Scientist: The target is a peptidase A2 domain-containing protein, possibly just one domain of it: MSIVRYQYKRSRHLKMPIITIAIESKNKWFPVEAYVDSGATYSVFTAQIADYIGLSYREGVRKYVQVGNGALIPIYLHDLQIQVGKNRIIAPIGFSEKLGINFNLLGRVGFFDFFQVCFDEKNYLIQLIPFDELA

The starting binder is a nanobody, numbered sequentially rather than by an antibody scheme: QWQLVESGGGLVQAGGSLRLSCTASGRTLSDDSAGWYRQTAGNEREWVAFILPDGSTIYADSVKGRFTISRDNAKNTVYLQMNSLKPEDTAVYYCARYEVGVFTGKPDEYWGQGTPVTVSS

Structure prediction before any mutation:
Amino acid sequence: MSIVRYQYKRSRHLKMPIITIAIESKNKWFPVEAYVDSGATYSVFTAQIADYIGLSYREGVRKYVQVGNGALIPIYLHDLQIQVGKNRIIAPIGFSEKLGINFNLLGRVGFFDFFQVCFDEKNYLIQLIPFDELA
Amino acid sequence: QWQLVESGGGLVQAGGSLRLSCTASGRTLSDDSAGWYRQTAGNEREWVAFILPDGSTIYADSVKGRFTISRDNAKNTVYLQMNSLKPEDTAVYYCARYEVGVFTGKPDEYWGQGTPVTVSS
Repeated sequence: MSIVRYQYKRSRHLKMPIITIAIESKNKWFPVEAYVDSGATYSVFTAQIADYIGLSYREGVRKYVQVGNGALIPIYLHDLQIQVGKNRIIAPIGFSEKLGINFNLLGRVGFFDFFQVCFDEKNYLIQLIPFDELA
Repeated sequence: QWQLVESGGGLVQAGGSLRLSCTASGRTLSDDSAGWYRQTAGNEREWVAFILPDGSTIYADSVKGRFTISRDNAKNTVYLQMNSLKPEDTAVYYCARYEVGVFTGKPDEYWGQGTPVTVSS
């Protein structure tokens, strides 16, 4: 596994820690942007992405997550191969149709627990260090 | 607004090499995922390779080790170096920007017109 560096991406009028990863489904790879969010327990993507990659999203393991307004919404977790920089990992990715998820998120389970994540707000950089590189 | 123009296709014998180019106008490719797809008559477009904004690359199993995607940001151009070509590589090759944005579940995709490649045995 190798260290990965990203520049923040401009979203609306701000540079934000939005990165591009690739998701594997049915031997095809799909680039997807996501916000790196240490406040999210799970990585959660919109259910429309599941349709786009040919996945029946409701076949995943249902979990409930609390969103910013306090509501609980269902997400459906799938163990998917993803590529983050040059690193390929299997990560649980949740899909949801419900309100309260406004953008794709990379969360604590399956992402922050594989990478030490460093945000450099001065230089608009994010660095991911696989924990096996920190030995 | 985006225009993607492919070039470099043609006729080549098996075992030969070609280099495809895809030049963008209207927008800069350096912040986007860019890639190559190919299509044979009567079939859906097949993914070949991507280059991601971080510079990492992904290849279809059928081309891994033979094809190399690269990007020249100064020329706003993405290349596909195709070596050890086989007759089954015969297709029309399309350059594309093809990425699902952070706020949407739909791909934001732009396609070139395609450049034909024929590999004779």

How does it sit on the target?

Colleague: None of these binders has been made or assayed, so structures and outcomes alike are predictions. The binder's CDR3, from Val100 to Val102, makes backbone hydrogen bonds with target Pro31, Glu33 and Asn104, while Val100 rests against target Val32, Ile49 and Tyr52. CDR2 and framework Trp47 cover a neighboring surface around target Trp29.

Scientist: The first step puts tryptophan in place of Ile58, a CDR2 residue lying against target Trp29 and Gln83, and valine in place of Gly105, a CDR3 residue grazing target Thr46, Gln48 and Ile49. Would that be a gain or a loss for binding?

Colleague: A large predicted loss. The variant has no reliable placement, so there are no new contacts to read. Both substitutions add bulk, and either could crowd the interface. The starting design remains the incumbent, the best so far, on which the next step builds.

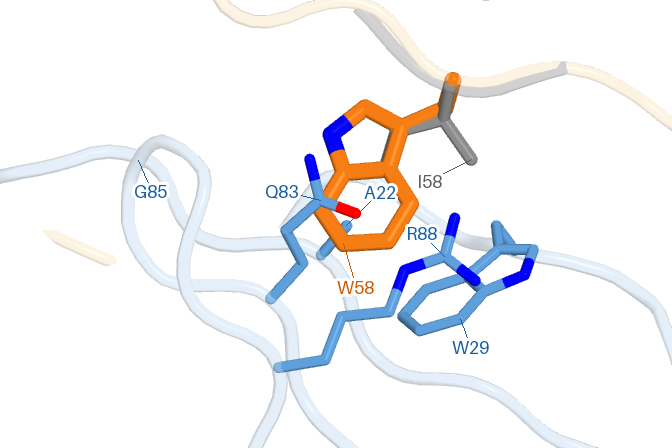
Tryptophan in place of Ile58, overlaid on the earlier pose near target Trp29 and Gln83, with the old side chain gray, the new one orange and target residues blue. Dashes in these pictures mark polar contacts in a single prediction; the description keeps to bonds found in a majority of the models.

Scientist: In CDR3, binder Phe103 touches target Ser11 and the target's own Phe103. How's binding affected by tryptophan in its place?

Colleague: It isn't, really, in the prediction. Tryptophan hydrogen-bonds to target Ser11 and leans on target Arg12, Asn102 and Phe103. Those extra contacts bring no evident benefit, and the incumbent stays.

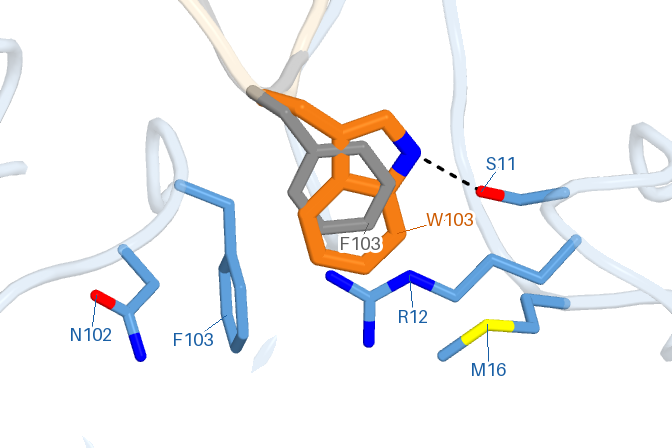
Tryptophan in place of binder Phe103, beside target Ser11, Arg12, Asn102 and Phe103.

Scientist: Ser33 in CDR1 sits against target Pro31. With glycine in place of Ser33, would you call the result a stronger or weaker binder?

Colleague: Much weaker, as modelled, with no dependable bound arrangement. Glycine removes the side chain and frees the backbone, so it may cost both a contact and some of the loop's shape.

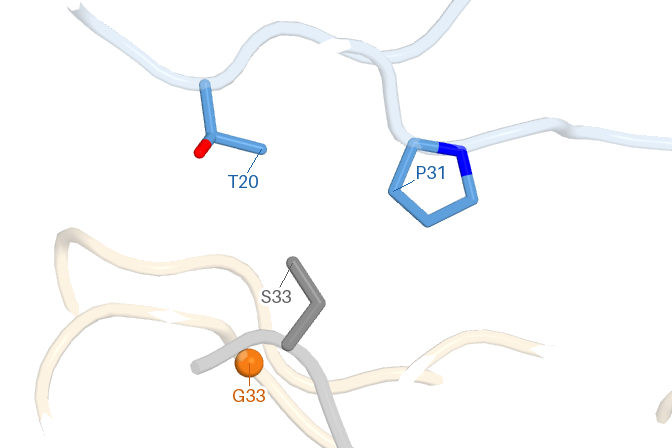
Glycine in place of Ser33, overlaid on the earlier pose near target Thr20 and Pro31.

Scientist: Is this binder improved by threonine in place of its Phe103, giving up the ring that meets target Ser11 and Phe103?

Colleague: It appears not; predicted binding hardly changes. Threonine only brushes target Asn102, which suggests that the ring contributes little.

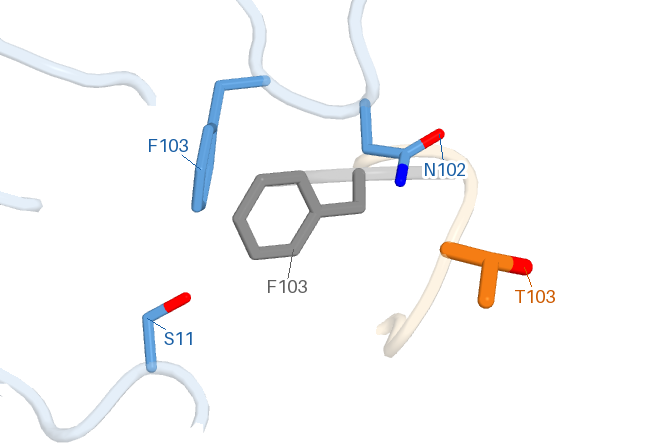
Threonine in place of binder Phe103, with target Ser11, Asn102 and Phe103.

Scientist: The backbone of Gly101 in CDR3 hydrogen-bonds to target Asn104. Would tyrosine in place of Gly101 be a gain or a loss?

Colleague: A predicted loss. That bond disappears and tyrosine merely skims target Glu33 and Asn104, although binder Asp54 gains a hydrogen bond to target Tyr6. The loop probably needs glycine's small size or flexibility to lie close here.

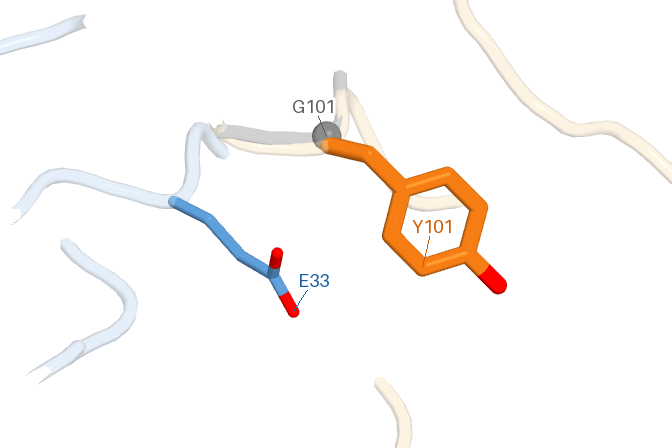
Tyrosine in place of Gly101, near target Glu33.

Scientist: Tyr98 in CDR3 rests on Tyr52, in a target helix. How does binding respond to glutamate in place of Tyr98?

Colleague: Very negatively, by the prediction, and no convincing complex emerges. The cause could be the lost aromatic packing or the cost of bringing a negative charge to this spot.

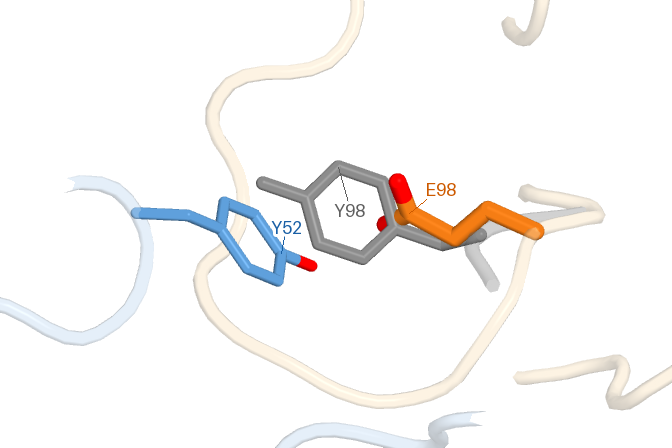
Glutamate in place of Tyr98, overlaid on the earlier pose near target Tyr52.

Scientist: Next door, binder Glu99 forms a salt bridge with target Lys9, touches target Pro31 and lies near target Glu33. Would valine in place of Glu99 make a stronger or weaker binder?

Colleague: Stronger, as computed, and this becomes the incumbent. Valine nestles against target Pro31 and Val32. The salt bridge goes, but target Lys9 now hydrogen-bonds to the backbone of binder Asp31. Relief from repulsion by Glu33, better nonpolar packing, or both may outweigh the lost ion pair.

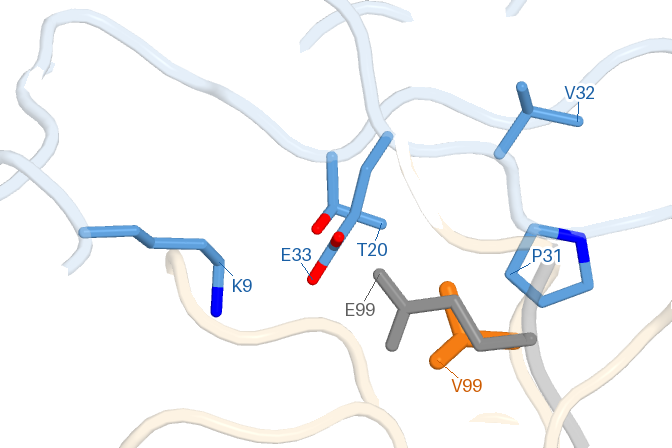
Valine in place of Glu99, among target Lys9, Pro31, Val32 and Glu33.

Scientist: With Val99 carried forward, Phe50 in CDR2 contacts target Trp29 and Pro31. Is the binder improved by tyrosine in place of Phe50?

Colleague: It appears not; modelled binding is about level. Tyrosine keeps the contact with Pro31 but not Trp29, and binder Trp47 comes away from target Lys28. The added hydroxyl seems tolerated without finding a partner, so phenylalanine stays.

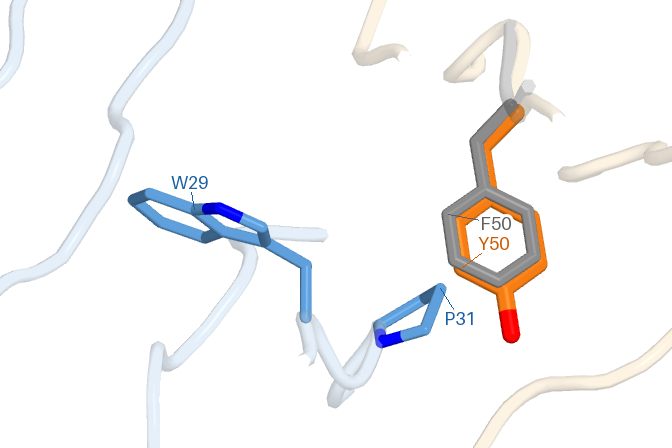
Tyrosine in place of Phe50, beside target Trp29 and Pro31.

Scientist: Now take tyrosine in place of Asp31, the CDR1 residue bonded to target Lys9, with asparagine in place of Val102. That valine touches target Ile18, Glu33, Ala34 and Tyr35, and its backbone bonds to target Glu33 and Asn104. A gain or a loss?

Colleague: Neither one is predicted. Tyr31 loses the Lys9 bond and just grazes target Gln7. The new asparagine still hydrogen-bonds with target Glu33 and Asn104 and lies against target Glu33, Ala34 and Phe103, while binder Gly101 loses its bond. The surviving bonds may be enough to hold the loop, though the substitutions could also offset each other. Neither is kept.

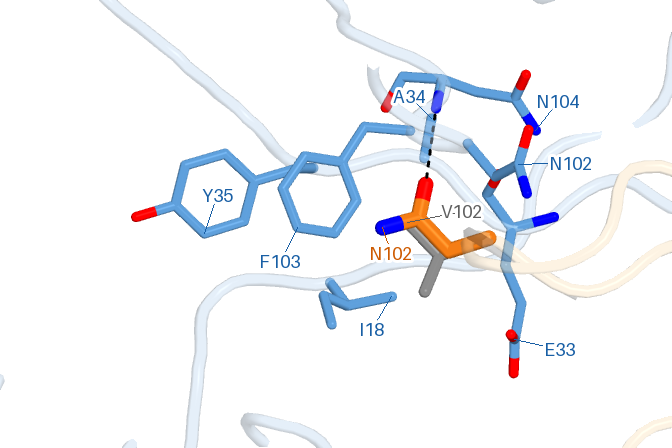
Asparagine in place of Val102, among target Ile18, Glu33, Ala34, Tyr35 and Asn104.

Scientist: In this incumbent, Tyr98 both rests on target Tyr52 and hydrogen-bonds to it. How's binding affected by aspartate in place of Tyr98?

Colleague: Negatively, by a wide predicted margin, with no trustworthy placement. Both acids fare badly, which suggests that a carboxylate is a poor replacement for this ring whatever its reach.

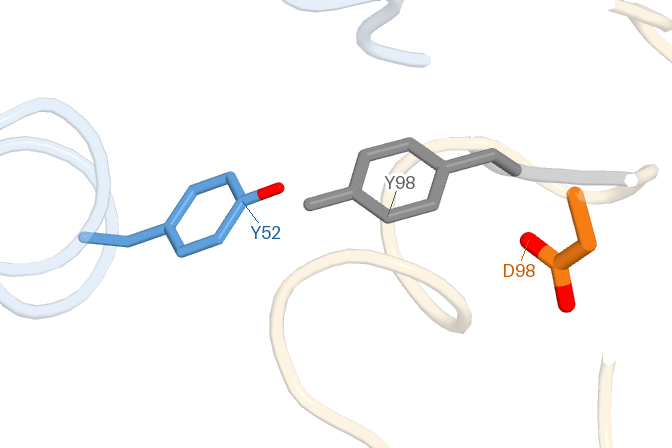
Aspartate in place of Tyr98, overlaid on the earlier pose near target Tyr52.

Scientist: Pro107 in CDR3 also leans on target Tyr52. With glutamate in place of Pro107, would you expect a stronger or weaker binder?

Colleague: Far weaker, in the prediction. Glutamate finds no lasting contact. Binder Gly101 loses its bond to target Asn104, Val102 stops packing against target Glu33 and Ala34, and binder Asp32 ends up near the like-charged Glu33. Such scattered changes suggest that proline's rigid ring helps position the whole loop.

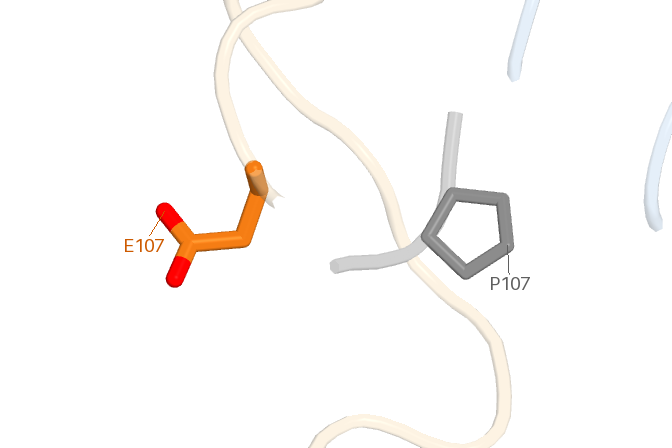
Glutamate in place of Pro107, with the old binder overlaid on the new pose and no target residue close enough to draw.

Scientist: Consider isoleucine in place of Val102 and glutamine in place of binder Phe103. The valine covers target Ile18 and Glu33 through Tyr35, and the ring now meets target Tyr35 and Phe103. Does the pair improve the binder?

Colleague: Apparently not; computed binding is much the same, and the incumbent stays. Isoleucine retains valine's contacts and also reaches target Phe103. Glutamine touches that residue too and hydrogen-bonds to the backbone of target Ile101. The loop's preserved backbone bonds may matter more than these side-chain details.

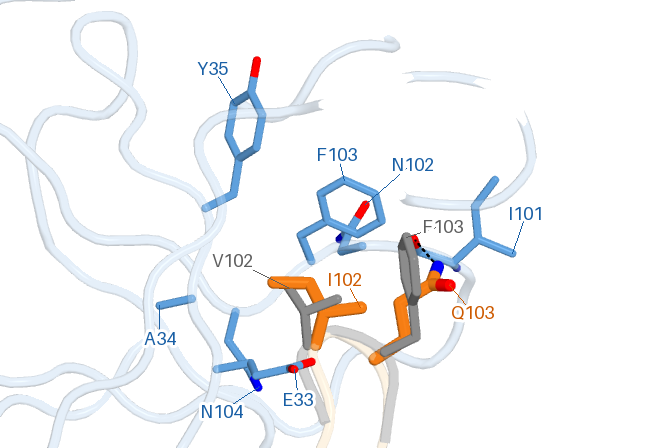
Isoleucine in place of Val102 and glutamine in place of binder Phe103, near target Glu33, Tyr35, Ile101, Phe103 and Asn104.

Scientist: Would methionine alone in place of binder Phe103, against target Tyr35 and Phe103, be a gain or a loss?

Colleague: Neither, as modelled. Methionine lets go of Tyr35 but keeps target Phe103, which binder Val102 now touches as well. This position seems to accept very different side chains, and it remains phenylalanine.

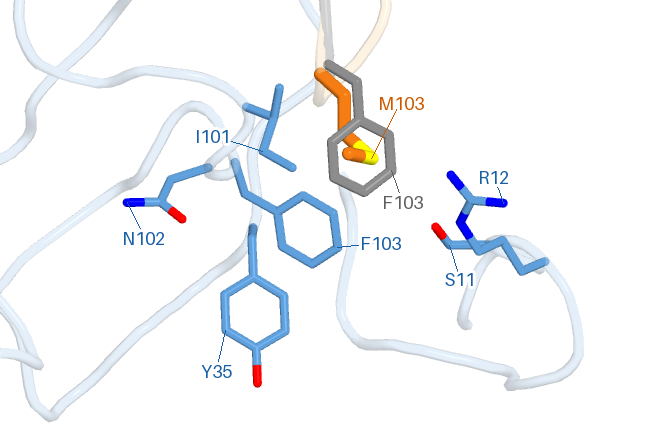
Methionine in place of binder Phe103, with target Ser11, Tyr35 and Phe103.

Scientist: Binder Val100 pairs its backbone with those of target Pro31 and Glu33, and its side chain meets target Val32, Ile49 and Tyr52. How's binding affected by isoleucine in place of Val100?

Colleague: Positively, by the prediction, making this the incumbent. Isoleucine keeps the backbone bonds and the contacts with Val32 and Ile49. Binder Phe50 gains contact with target Ala22, and Val99 with target Glu33. However, binder residues 98 and 100 both disengage from target Tyr52, and binder Leu52 leaves target Pro31. The extra carbon may fill the hydrophobic patch better, but the contacts alone don't explain the gain.

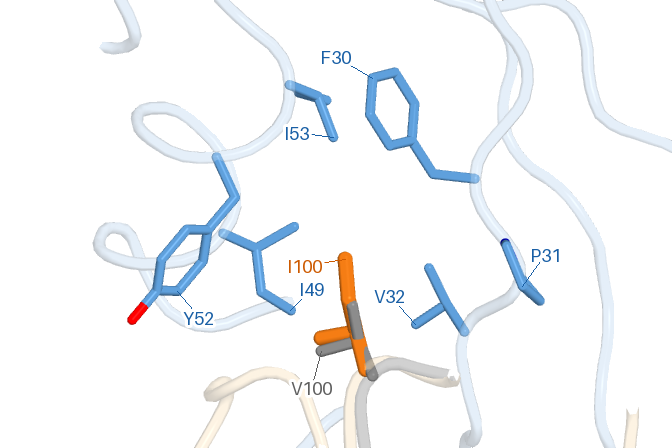
Isoleucine in place of Val100, among target Pro31, Val32, Ile49, Tyr52 and Ile53.

Scientist: On top of Val99 and Ile100 come valine in place of Ile58 and lysine in place of Tyr98. Ile58 touches target Trp29 and Gln83, while Tyr98 now only skims target Pro31. Is the result stronger or weaker?

Colleague: Stronger, as predicted, and both join the incumbent. Val58 keeps Trp29 but gives up Gln83. Lys98 hydrogen-bonds to target Tyr52, and Ile100 regains contact with that ring, while binder Val99 and Phe103 lose contact with target Val32 and Ser11, respectively. Lysine's long reach may suit Tyr52, or the smaller valine may fit better, but the credit can't be divided. Position 98 evidently needn't be aromatic in this setting.

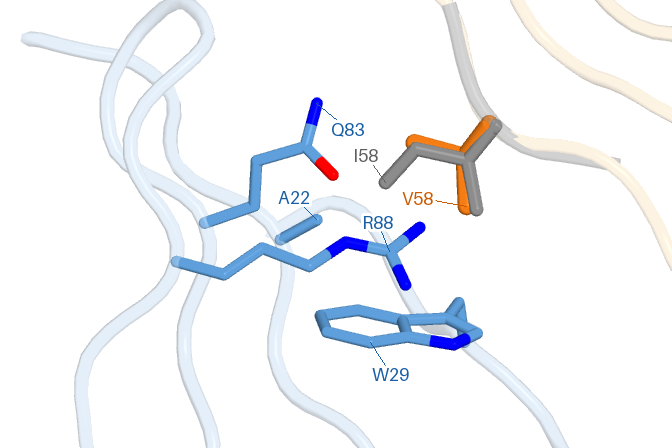
Valine in place of Ile58, near target Ala22, Trp29, Gln83 and Arg88.

Scientist: Glu109, late in CDR3, makes only glancing contact with target Tyr52. Is the binder improved by isoleucine in place of Glu109?

Colleague: It appears not; expected binding stays level, so glutamate remains. Isoleucine has no consistent target contact, and the position is probably too peripheral for a hydrophobic group to help.

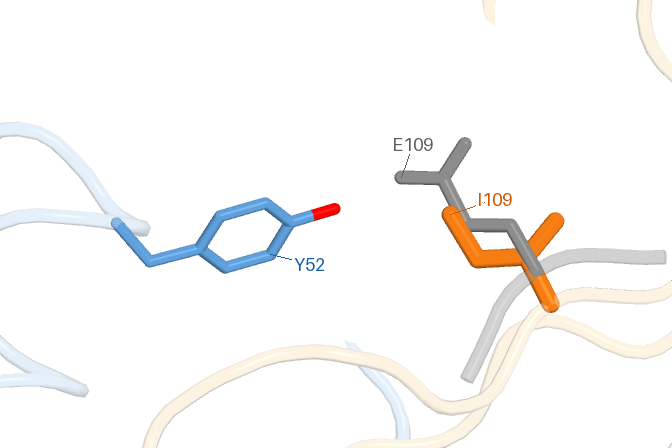
Isoleucine in place of Glu109, with target Tyr52.

Scientist: What about aspartate in place of Val99, which lies against target Pro31 and Glu33, with serine in place of Thr104, a CDR3 residue brushing target Thr46, Ile49 and Asn104? A gain or a loss?

Colleague: Neither one, as computed. Asp99 touches Pro31, but it and binder Asp32 sit near the negative Glu33. Meanwhile, the Ser104 backbone bonds to target Asn104, binder Ser33 meets target Pro31, and binder Lys106 meets target Tyr52. These additions may offset the repulsion, or charge at position 99 may matter less than the earlier valine result suggests. The incumbent stays.

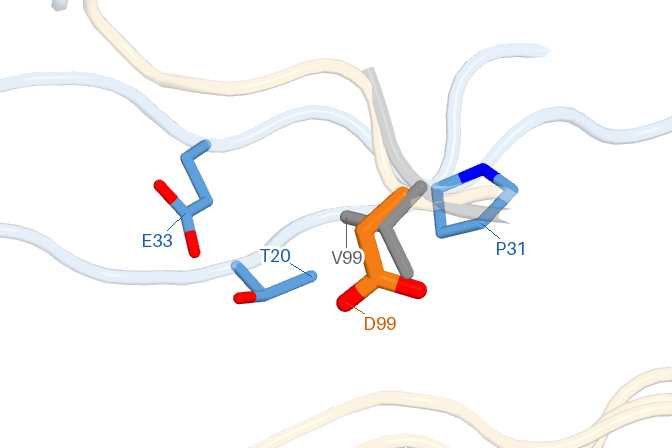
Aspartate in place of Val99, near target Thr20, Pro31 and Glu33.

Scientist: Which design ranks highest overall?

Colleague: The one carrying Val58, Lys98, Val99 and Ile100, predicted to bind far better than the start: QWQLVESGGGLVQAGGSLRLSCTASGRTLSDDSAGWYRQTAGNEREWVAFILPDGSTVYADSVKGRFTISRDNAKNTVYLQMNSLKPEDTAVYYCARKVIGVFTGKPDEYWGQGTPVTVSS

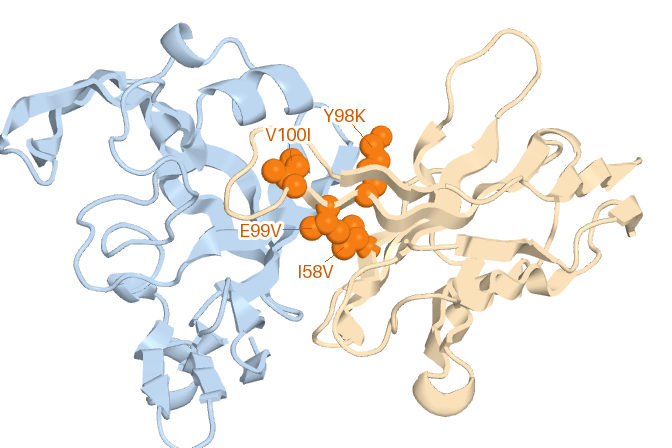
The whole final complex, with the target pale blue, the binder pale orange and the side chains that differ from the start as orange spheres.

Scientist: So what does this target want from a binder?

Colleague: The predictions favor a CDR3 whose backbone bonds to target Pro31, Glu33 and Asn104, with valine rather than glutamate at 99 and isoleucine at 100 against target Val32, Ile49 and Tyr52. They favor keeping glycine at 101, proline at 107 and serine at 33. Lysine at 98, bonded to target Tyr52, is favored together with valine at 58, which joins the binder's aromatic Trp47 and Phe50 around target Trp29.

Binder positions 103 and 109 look permissive, 50 accepts tyrosine, and 102 accepts isoleucine or asparagine in the pairs seen. The predictions argue against acids at 98 or 107, tyrosine at 101, glycine at 33, and tryptophan at 58 combined with valine at 105.